# Substitutions in a nanobody against a Bacillales CDI immunity protein

The target is a CDI immunity protein domain-containing protein from Bacillales, or possibly one domain of it: MSEEVFIIEEFSEKVELMRLYYKIIGDGKFMEAIENFKNKQGFGIDPVCCIFANEYQPGEEGYFGETGVNFSIQPPMAEVEENAIVDENVFFQYLTEAGEDYLTRRPQDRTRVEVSLKELKEILNLS

The starting binder is a nanobody (VHH): QVQLVESGGGLVQPGRSLRLSCAASGYISSLFRMAWYRQAPGKQRELVASIYSGGITFYADSVKGRFTISRDNGKNTVYLQMNSLKPEDTAVYYCNVGSRGYWGQGTQVTVSS

Here is the predicted structure of the unmutated complex.
């Protein structure tokens, strides 16, 4: 039995969901999330999740294509499951934004964040 | 059945302020997310600001620092305080509640000299 889900199409709404994801996982989980991302593995805590396309096989429930990243939020934080699918360039852009925000509160982690993001950029083969 | 009534729009000169209100009524099991969108002629509807029942807020970059979203959970009402208005803020403003499923009829905001 399939559950009702919503696929966000408007870019500004995708940005909202990505920013909400980082606020919900919080500063305590931010660096752990980056370490998972460096292995092209998702990270989530109820009710939000971030999953890479390579974590699915074609035909599997939740499959959204061969590339990209899906940010999702589950009830009751939303009325139905909502999904924001973005390419890896957009994913990295807003992760970098979240990193800058994190560093306003945790400036002692500057080197660690910068090194981790540089390594991730290389893993994702972004220019 | 959900009904949304926006109010507070109008014609104002650049630099002035307006405050929009949206009252929600009917059977809403949760007003988890309340939001303001806007649509200018010939453009796509865009998110302006949103607020979650726990107080988390988000703003479009174009309005950050000028607009403030707030809510009164006791009245199921969301507000948008719009300061330092610019001509590019001219649009029909729509209230939205739920998982983006319920929309108001809109209120016109026009900023011109």
């Amino acid at each position: 039995m399939s559950e009702e889900v919503f696929i966000i199409e408007e870019f500004s709404e995708k940005v909202e969901l990505m920013r909400l994801y980082y606020k919900i996982i919080g500063d305590g989980k931010f660096m752990e999330a980056i370490e998972n991302f460096k292995n092209k593995q998702g990270f989530g805590i109820d009710p939000v999740c971030c999953i890479f396309a390579n974590e699915y096989q074609p035909g599997e429930e939740g499959y959204f294509g061969e590339t990209g990243v899906n940010f999702s939020i589950q009830p009751p934080m939303a009325e139905v499951e909502e999904n924001a699918i973005v390419d890896e360039n957009v994913f990295f852009q807003y992760l970098t934004e979240a990193g800058e925000d994190y560093l306003t509160r945790r400036p002692q982690d500057r080197t660690r964040v910068e090194v981790s993001l540089k390594e991730l950029k290389e893993i994702l083969n972004l220019s | 059945q959900v009904q949304l009534v926006e109010s507070g729009g109008g014609l104002v000169q650049p630099g002035r302020s307006l405050r929009l209100s949206c009252a929600a009524s009917g059977y809403i099991s949760s007003l988890f997310r309340m939001a303001w969108y806007r649509q200018a002629p010939g453009k796509q509807r865009e998110l302006v600001a949103s607020i979650y029942s726990g107080g988390i807020t988000f703003y479009a970059d174009s309005v950050k620092g000028r607009f403030t979203i707030s809510r009164d959970n006791g009245k199921n009402t969301v507000y948008l305080q719009m300061n330092s208005l610019k001509p590019e803020d001219t649009a029909v403003y729509y209230c939205n509640v739920g998982s983006r499923g319920y929309w108001g009829q809109g209120t016109q905001v026009t900023v011109s000299s």

The site combines helical target residues (Ser12, Glu13, Glu16, Arg19, Leu20, Lys23, Ile24, Glu97) with strand residues (Phe6, Glu82) and loop residues (Glu4, Ile8, Pro76, Met77, Glu79, Val80). Numbering is sequential along each chain and follows no antibody scheme.

All structures and outcomes here are computed, with nothing measured in a laboratory. Each variant is made from the baseline, the best design so far, and compared with it. Substitutions are always in the binder.

Variant 1. Arg33Lys shortens a basic side chain in CDR1. The starting design has no reliably predicted binding mode, so Arg33 has no assignable partners. Carrying Arg33Lys, the nanobody is predicted to bind more weakly than the baseline. Its placement is also uncertain, and no contact explains the decline.

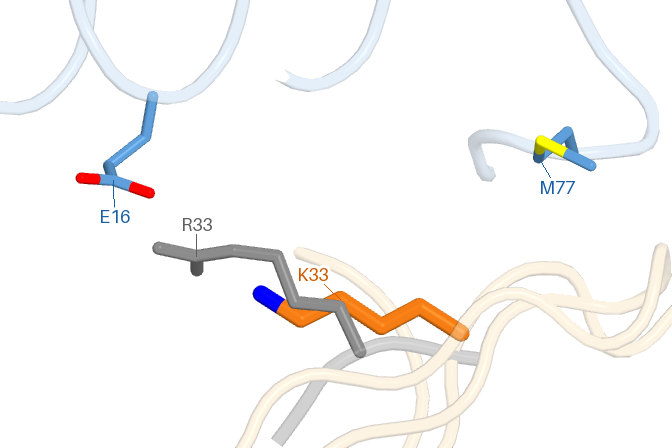
Arg33Lys, with the old side chain in gray, the new one in orange, and target Glu16 and Met77 in blue. Throughout, dashed lines are the polar contacts of just the one model drawn; some don't hold up in repeat predictions, and the text doesn't count them.

Variant 2. Arg100Lys makes the same exchange in CDR3, where the partners are likewise unknown. The expected effect on affinity is detrimental. The complex stays poorly defined, but the result hints that positive charge alone cannot replace this arginine.

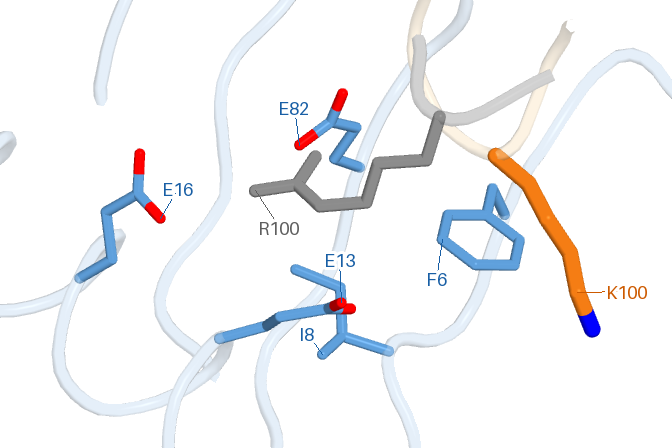
Arg100Lys with target Phe6, Ile8, Glu13, Glu16 and Glu82.

Variant 3. Arg33Phe trades the CDR1 charge for an aromatic ring. Predicted affinity is lower than the baseline's. No dependable geometry emerges to show why neither lysine nor phenylalanine serves here.

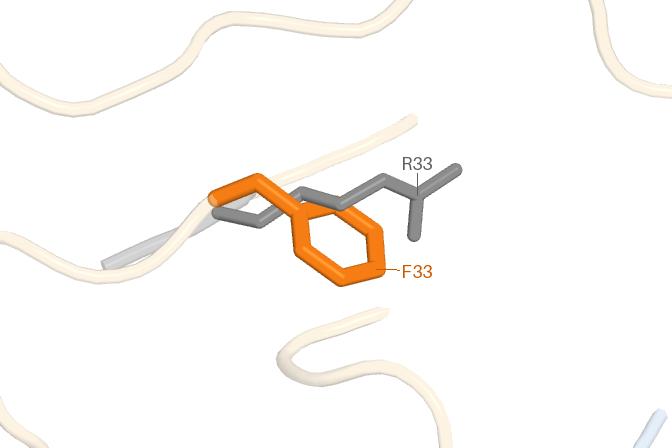
Arg33Phe, with the old binder laid onto the new pose and no target residue near enough to draw.

Variant 4. Ser50Thr adds a methyl group to a CDR2 serine whose contacts are undefined. Introduce it, and modelled binding declines. The hydroxyl survives, so added bulk may be responsible, although the placement is too uncertain to tell.

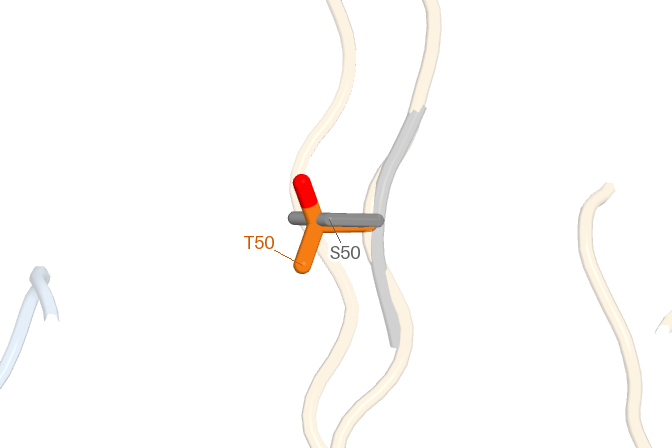
Ser50Thr, with the old binder superposed on the new pose and no target residue within drawing range.

Variant 5. Phe58Tyr adds a hydroxyl to a CDR2 ring, again without established partners. With this substitution, the nanobody is expected to be a weaker binder than the baseline. Its orientation remains unresolved, as does the cause.

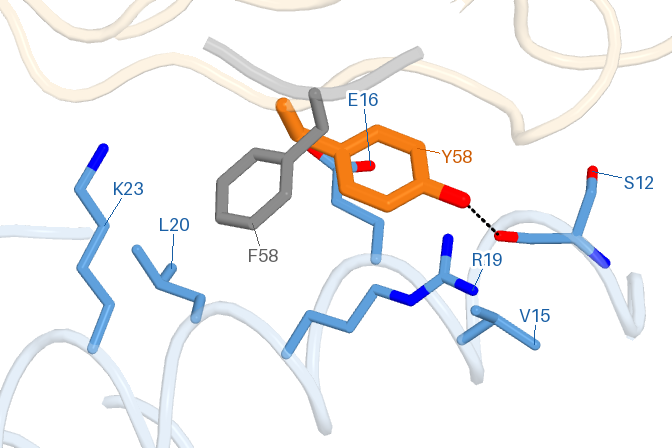
Phe58Tyr with target Val15, Glu16, Arg19, Leu20 and Lys23.

Variant 6. Ser99Gln replaces a CDR3 serine of unknown contacts with a longer, neutral amide. The computed effect on affinity is detrimental. Extra reach alone does not settle the nanobody on the target, and the starting design remains the baseline.

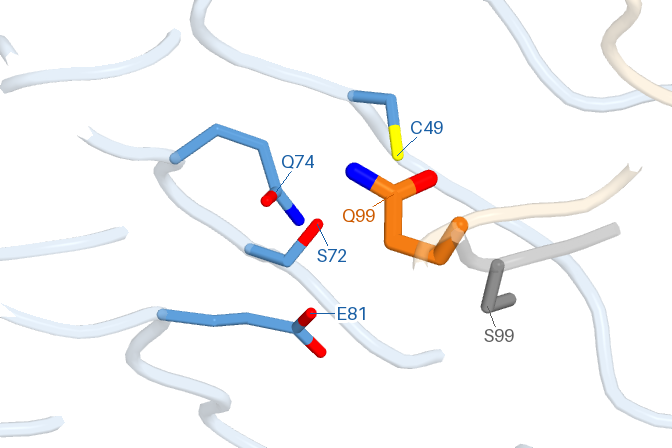
Ser99Gln, with the old binder laid onto the new pose beside target Cys49, Ser72, Gln74 and Glu81.

Variant 7. Ser99Arg replaces the same serine with a long, positively charged side chain. Predicted affinity is higher, and this variant becomes the baseline. A defined complex now appears, in which Arg99 forms salt bridges with target Glu13, Glu16 and Glu82 and rests against Phe6, Ile8 and Glu82. Its guanidinium group can engage several carboxylates at once, which probably anchors CDR3 between helix and strand.

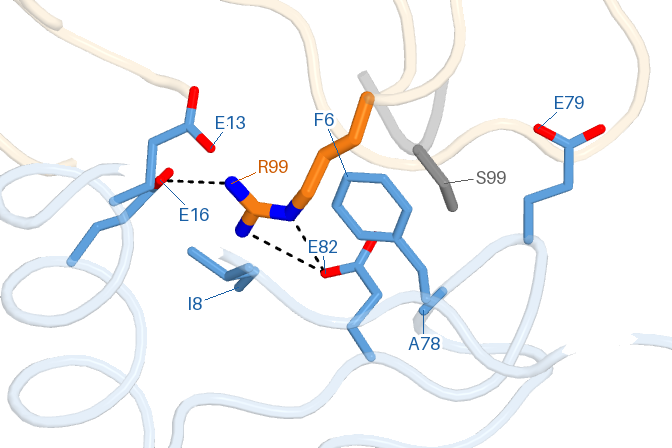
Ser99Arg with target Phe6, Ile8, Glu13, Glu16 and Glu82.

Variant 8. Ser50Arg enlarges a residue that, in the new baseline, hydrogen-bonds to target Glu16. Introduce it, and predicted binding falls steeply. The nanobody no longer has a well-defined position. Although the charge complements Glu16, there is probably too little room, an inference consistent with the threonine result.

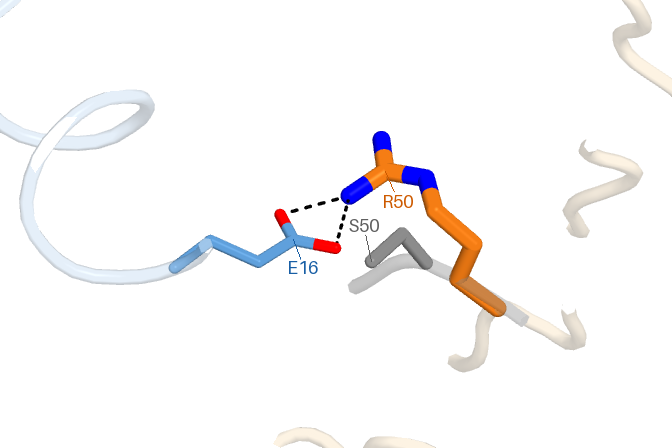
Ser50Arg with target Glu16.

Variant 9. Phe58Ile puts a branched aliphatic side chain in place of a ring lying against target Val15, Glu16 and Arg19. Carrying it, the nanobody is predicted to bind far more strongly, and Phe58Ile joins Ser99Arg in the baseline. Ile58 contacts target Glu16, Arg19, Leu20 and Lys23. Elsewhere, binder Phe32 gains packing with target Glu79 and binder Ile56 with target Lys23, while binder Leu47 leaves target Ser12. The smaller side chain plausibly fits this helix better than either phenylalanine or tyrosine, letting other residues settle too.

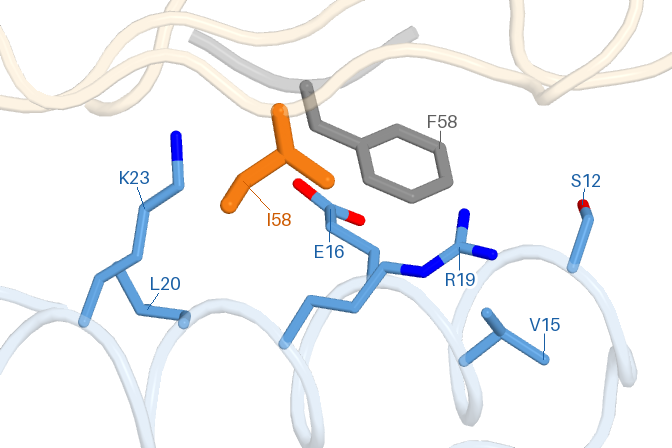
Phe58Ile with target Val15, Glu16, Arg19, Leu20 and Lys23.

Variant 10. Gly98Ile adds a side chain at a CDR3 position with no persistent target contact. The expected effect on affinity is strongly detrimental. Ile98 only grazes target Glu79, and the nanobody shifts. Binder Tyr52 loses its packing with target Glu16, binder Arg99 its packing with target Glu82, and binder Tyr59 its backbone hydrogen bond to target Arg19. Glycine's small size or backbone freedom may be what lets the loop seat.

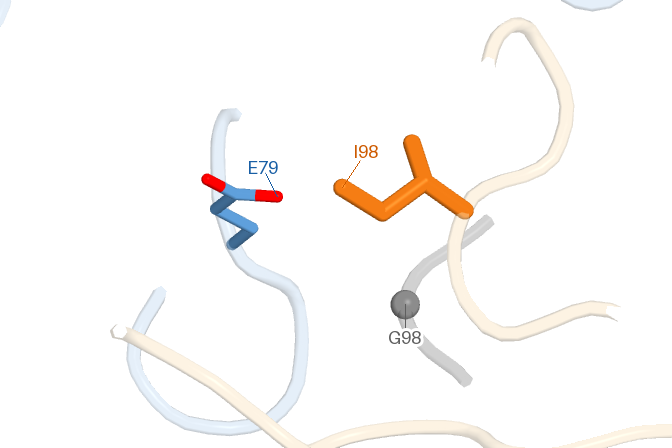
Gly98Ile with target Glu79.

Variant 11. Gly54Leu replaces a CDR2 glycine that also lacks a regular partner. Predicted affinity is similar, and the baseline is kept. Leu54 lies against target Met77, but this nonpolar contact apparently brings little net benefit.

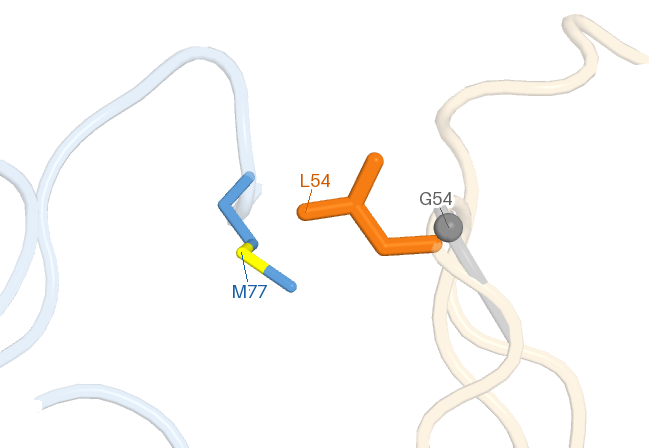
Gly54Leu with target Met77.

Variant 12. Arg100Tyr alters a residue that forms a salt bridge with target Glu4 and leans on Phe6. Introduce it, and the result is a large decline in modelled binding. Tyr100 touches target Phe6 and Val80, but the salt bridge disappears, as does the packing of binder Tyr52 against target Glu16. Since lysine also fares worse in the starting design, arginine's reach and guanidinium shape probably matter along with its charge.

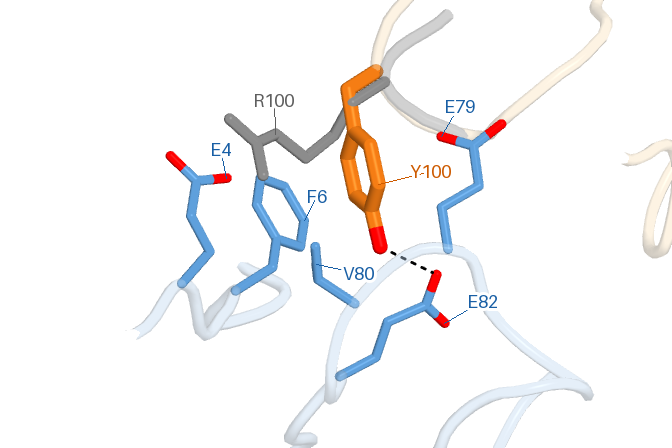
Arg100Tyr with target Glu4, Phe6, Glu79, Val80 and Glu82.

Variant 13. Tyr52Met changes a CDR2 residue that hydrogen-bonds to target Glu16 and sits against Glu16 and Leu20. With methionine here, the nanobody is expected to be a much weaker binder than the baseline. No trustworthy binding mode remains. Methionine offers neither a hydroxyl nor a rigid ring, and either loss could be responsible.

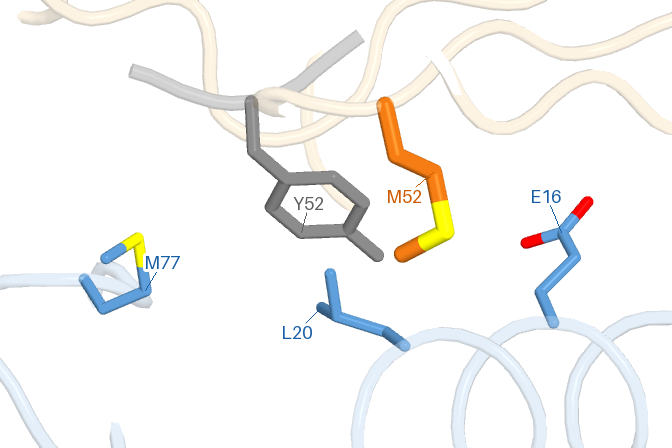
Tyr52Met with target Glu16, Leu20 and Met77.

Variant 14. Ser53Trp places a large ring at a CDR2 position that just brushes target Met77. Essentially no effect on affinity is expected, and the baseline stands. Trp53 makes fuller contact with Met77, so this result, like that of Gly54Leu, suggests little reward for covering the methionine.

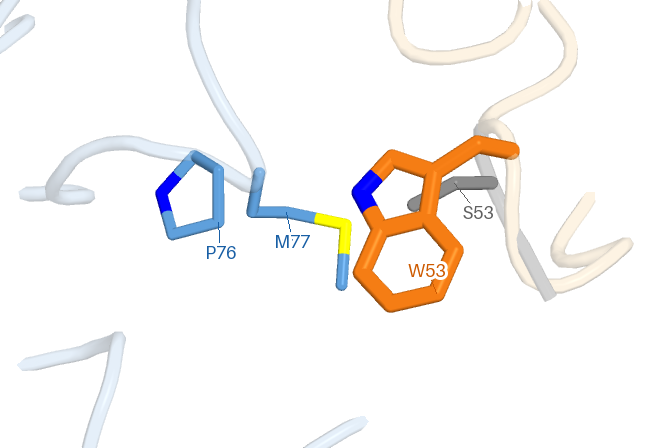
Ser53Trp with target Pro76 and Met77.

Variant 15. Arg99Lys keeps the charge of the residue that bridges target Glu13, Glu16 and Glu82 and touches Phe6 and Ile8. Predicted affinity is far lower than the baseline's. Lys99 lies against target Glu13 and Glu82 but forms a salt bridge only with Glu82, and the nonpolar contacts vanish. A shorter side chain ending in a compact ammonium group apparently cannot span the acidic cluster.

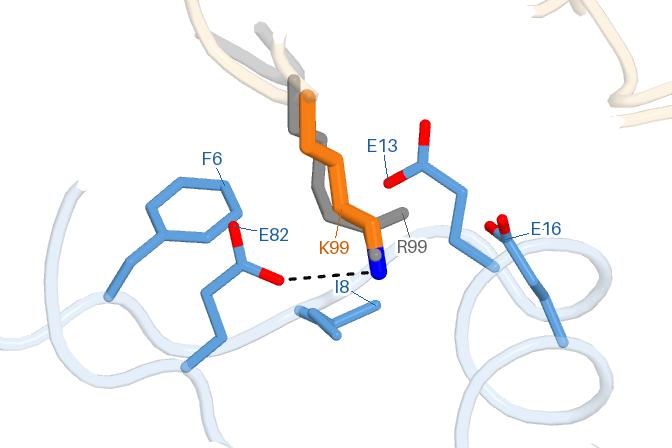
Arg99Lys with target Phe6, Ile8, Glu13, Glu16 and Glu82.

Variant 16. Phe32Leu replaces a CDR1 ring that rests on target Glu79. Introduce it, and computed binding hardly shifts, so the baseline is retained. Leu32 keeps the contact, which seems not to require an aromatic ring.

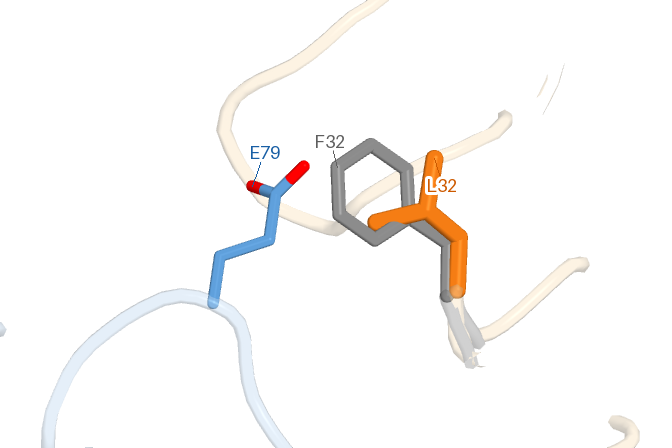
Phe32Leu with target Glu79.

The best design overall is Phe58Ile/Ser99Arg, which has a confidently modelled interface and is predicted to bind far better than the starting nanobody: QVQLVESGGGLVQPGRSLRLSCAASGYISSLFRMAWYRQAPGKQRELVASIYSGGITIYADSVKGRFTISRDNGKNTVYLQMNSLKPEDTAVYYCNVGRRGYWGQGTQVTVSS

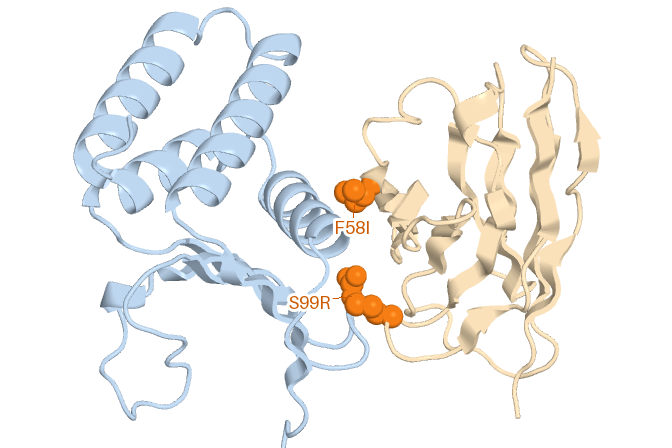
The final complex, with the target in pale blue, the binder in pale orange, and the Phe58Ile/Ser99Arg side chains as orange spheres.

The predictions favor a binder that meets this target's glutamates with arginines. Binder Arg99 spans target Glu13, Glu16 and Glu82, while binder Arg100 and Arg33 pair with target Glu4 and Glu16, respectively. Hydroxyl groups complete the network, with binder Ser50 and Tyr52 bonding to target Glu16, and framework Tyr37 to target Glu13. Farther along the helix, target Leu20 and Lys23 suit the aliphatic side chains of binder Ile56 and Ile58.

The same predictions argue against lysine at binder positions 33, 99 and 100, added bulk at 50 and 98, methionine at 52, and an aromatic ring at 58. Positions 32, 53 and 54 tolerate the substitutions tried, without evident gain. What the target appears to reward is arginine at its acidic cluster, compact nonpolar packing along its helix, and small residues where the two surfaces need room to close.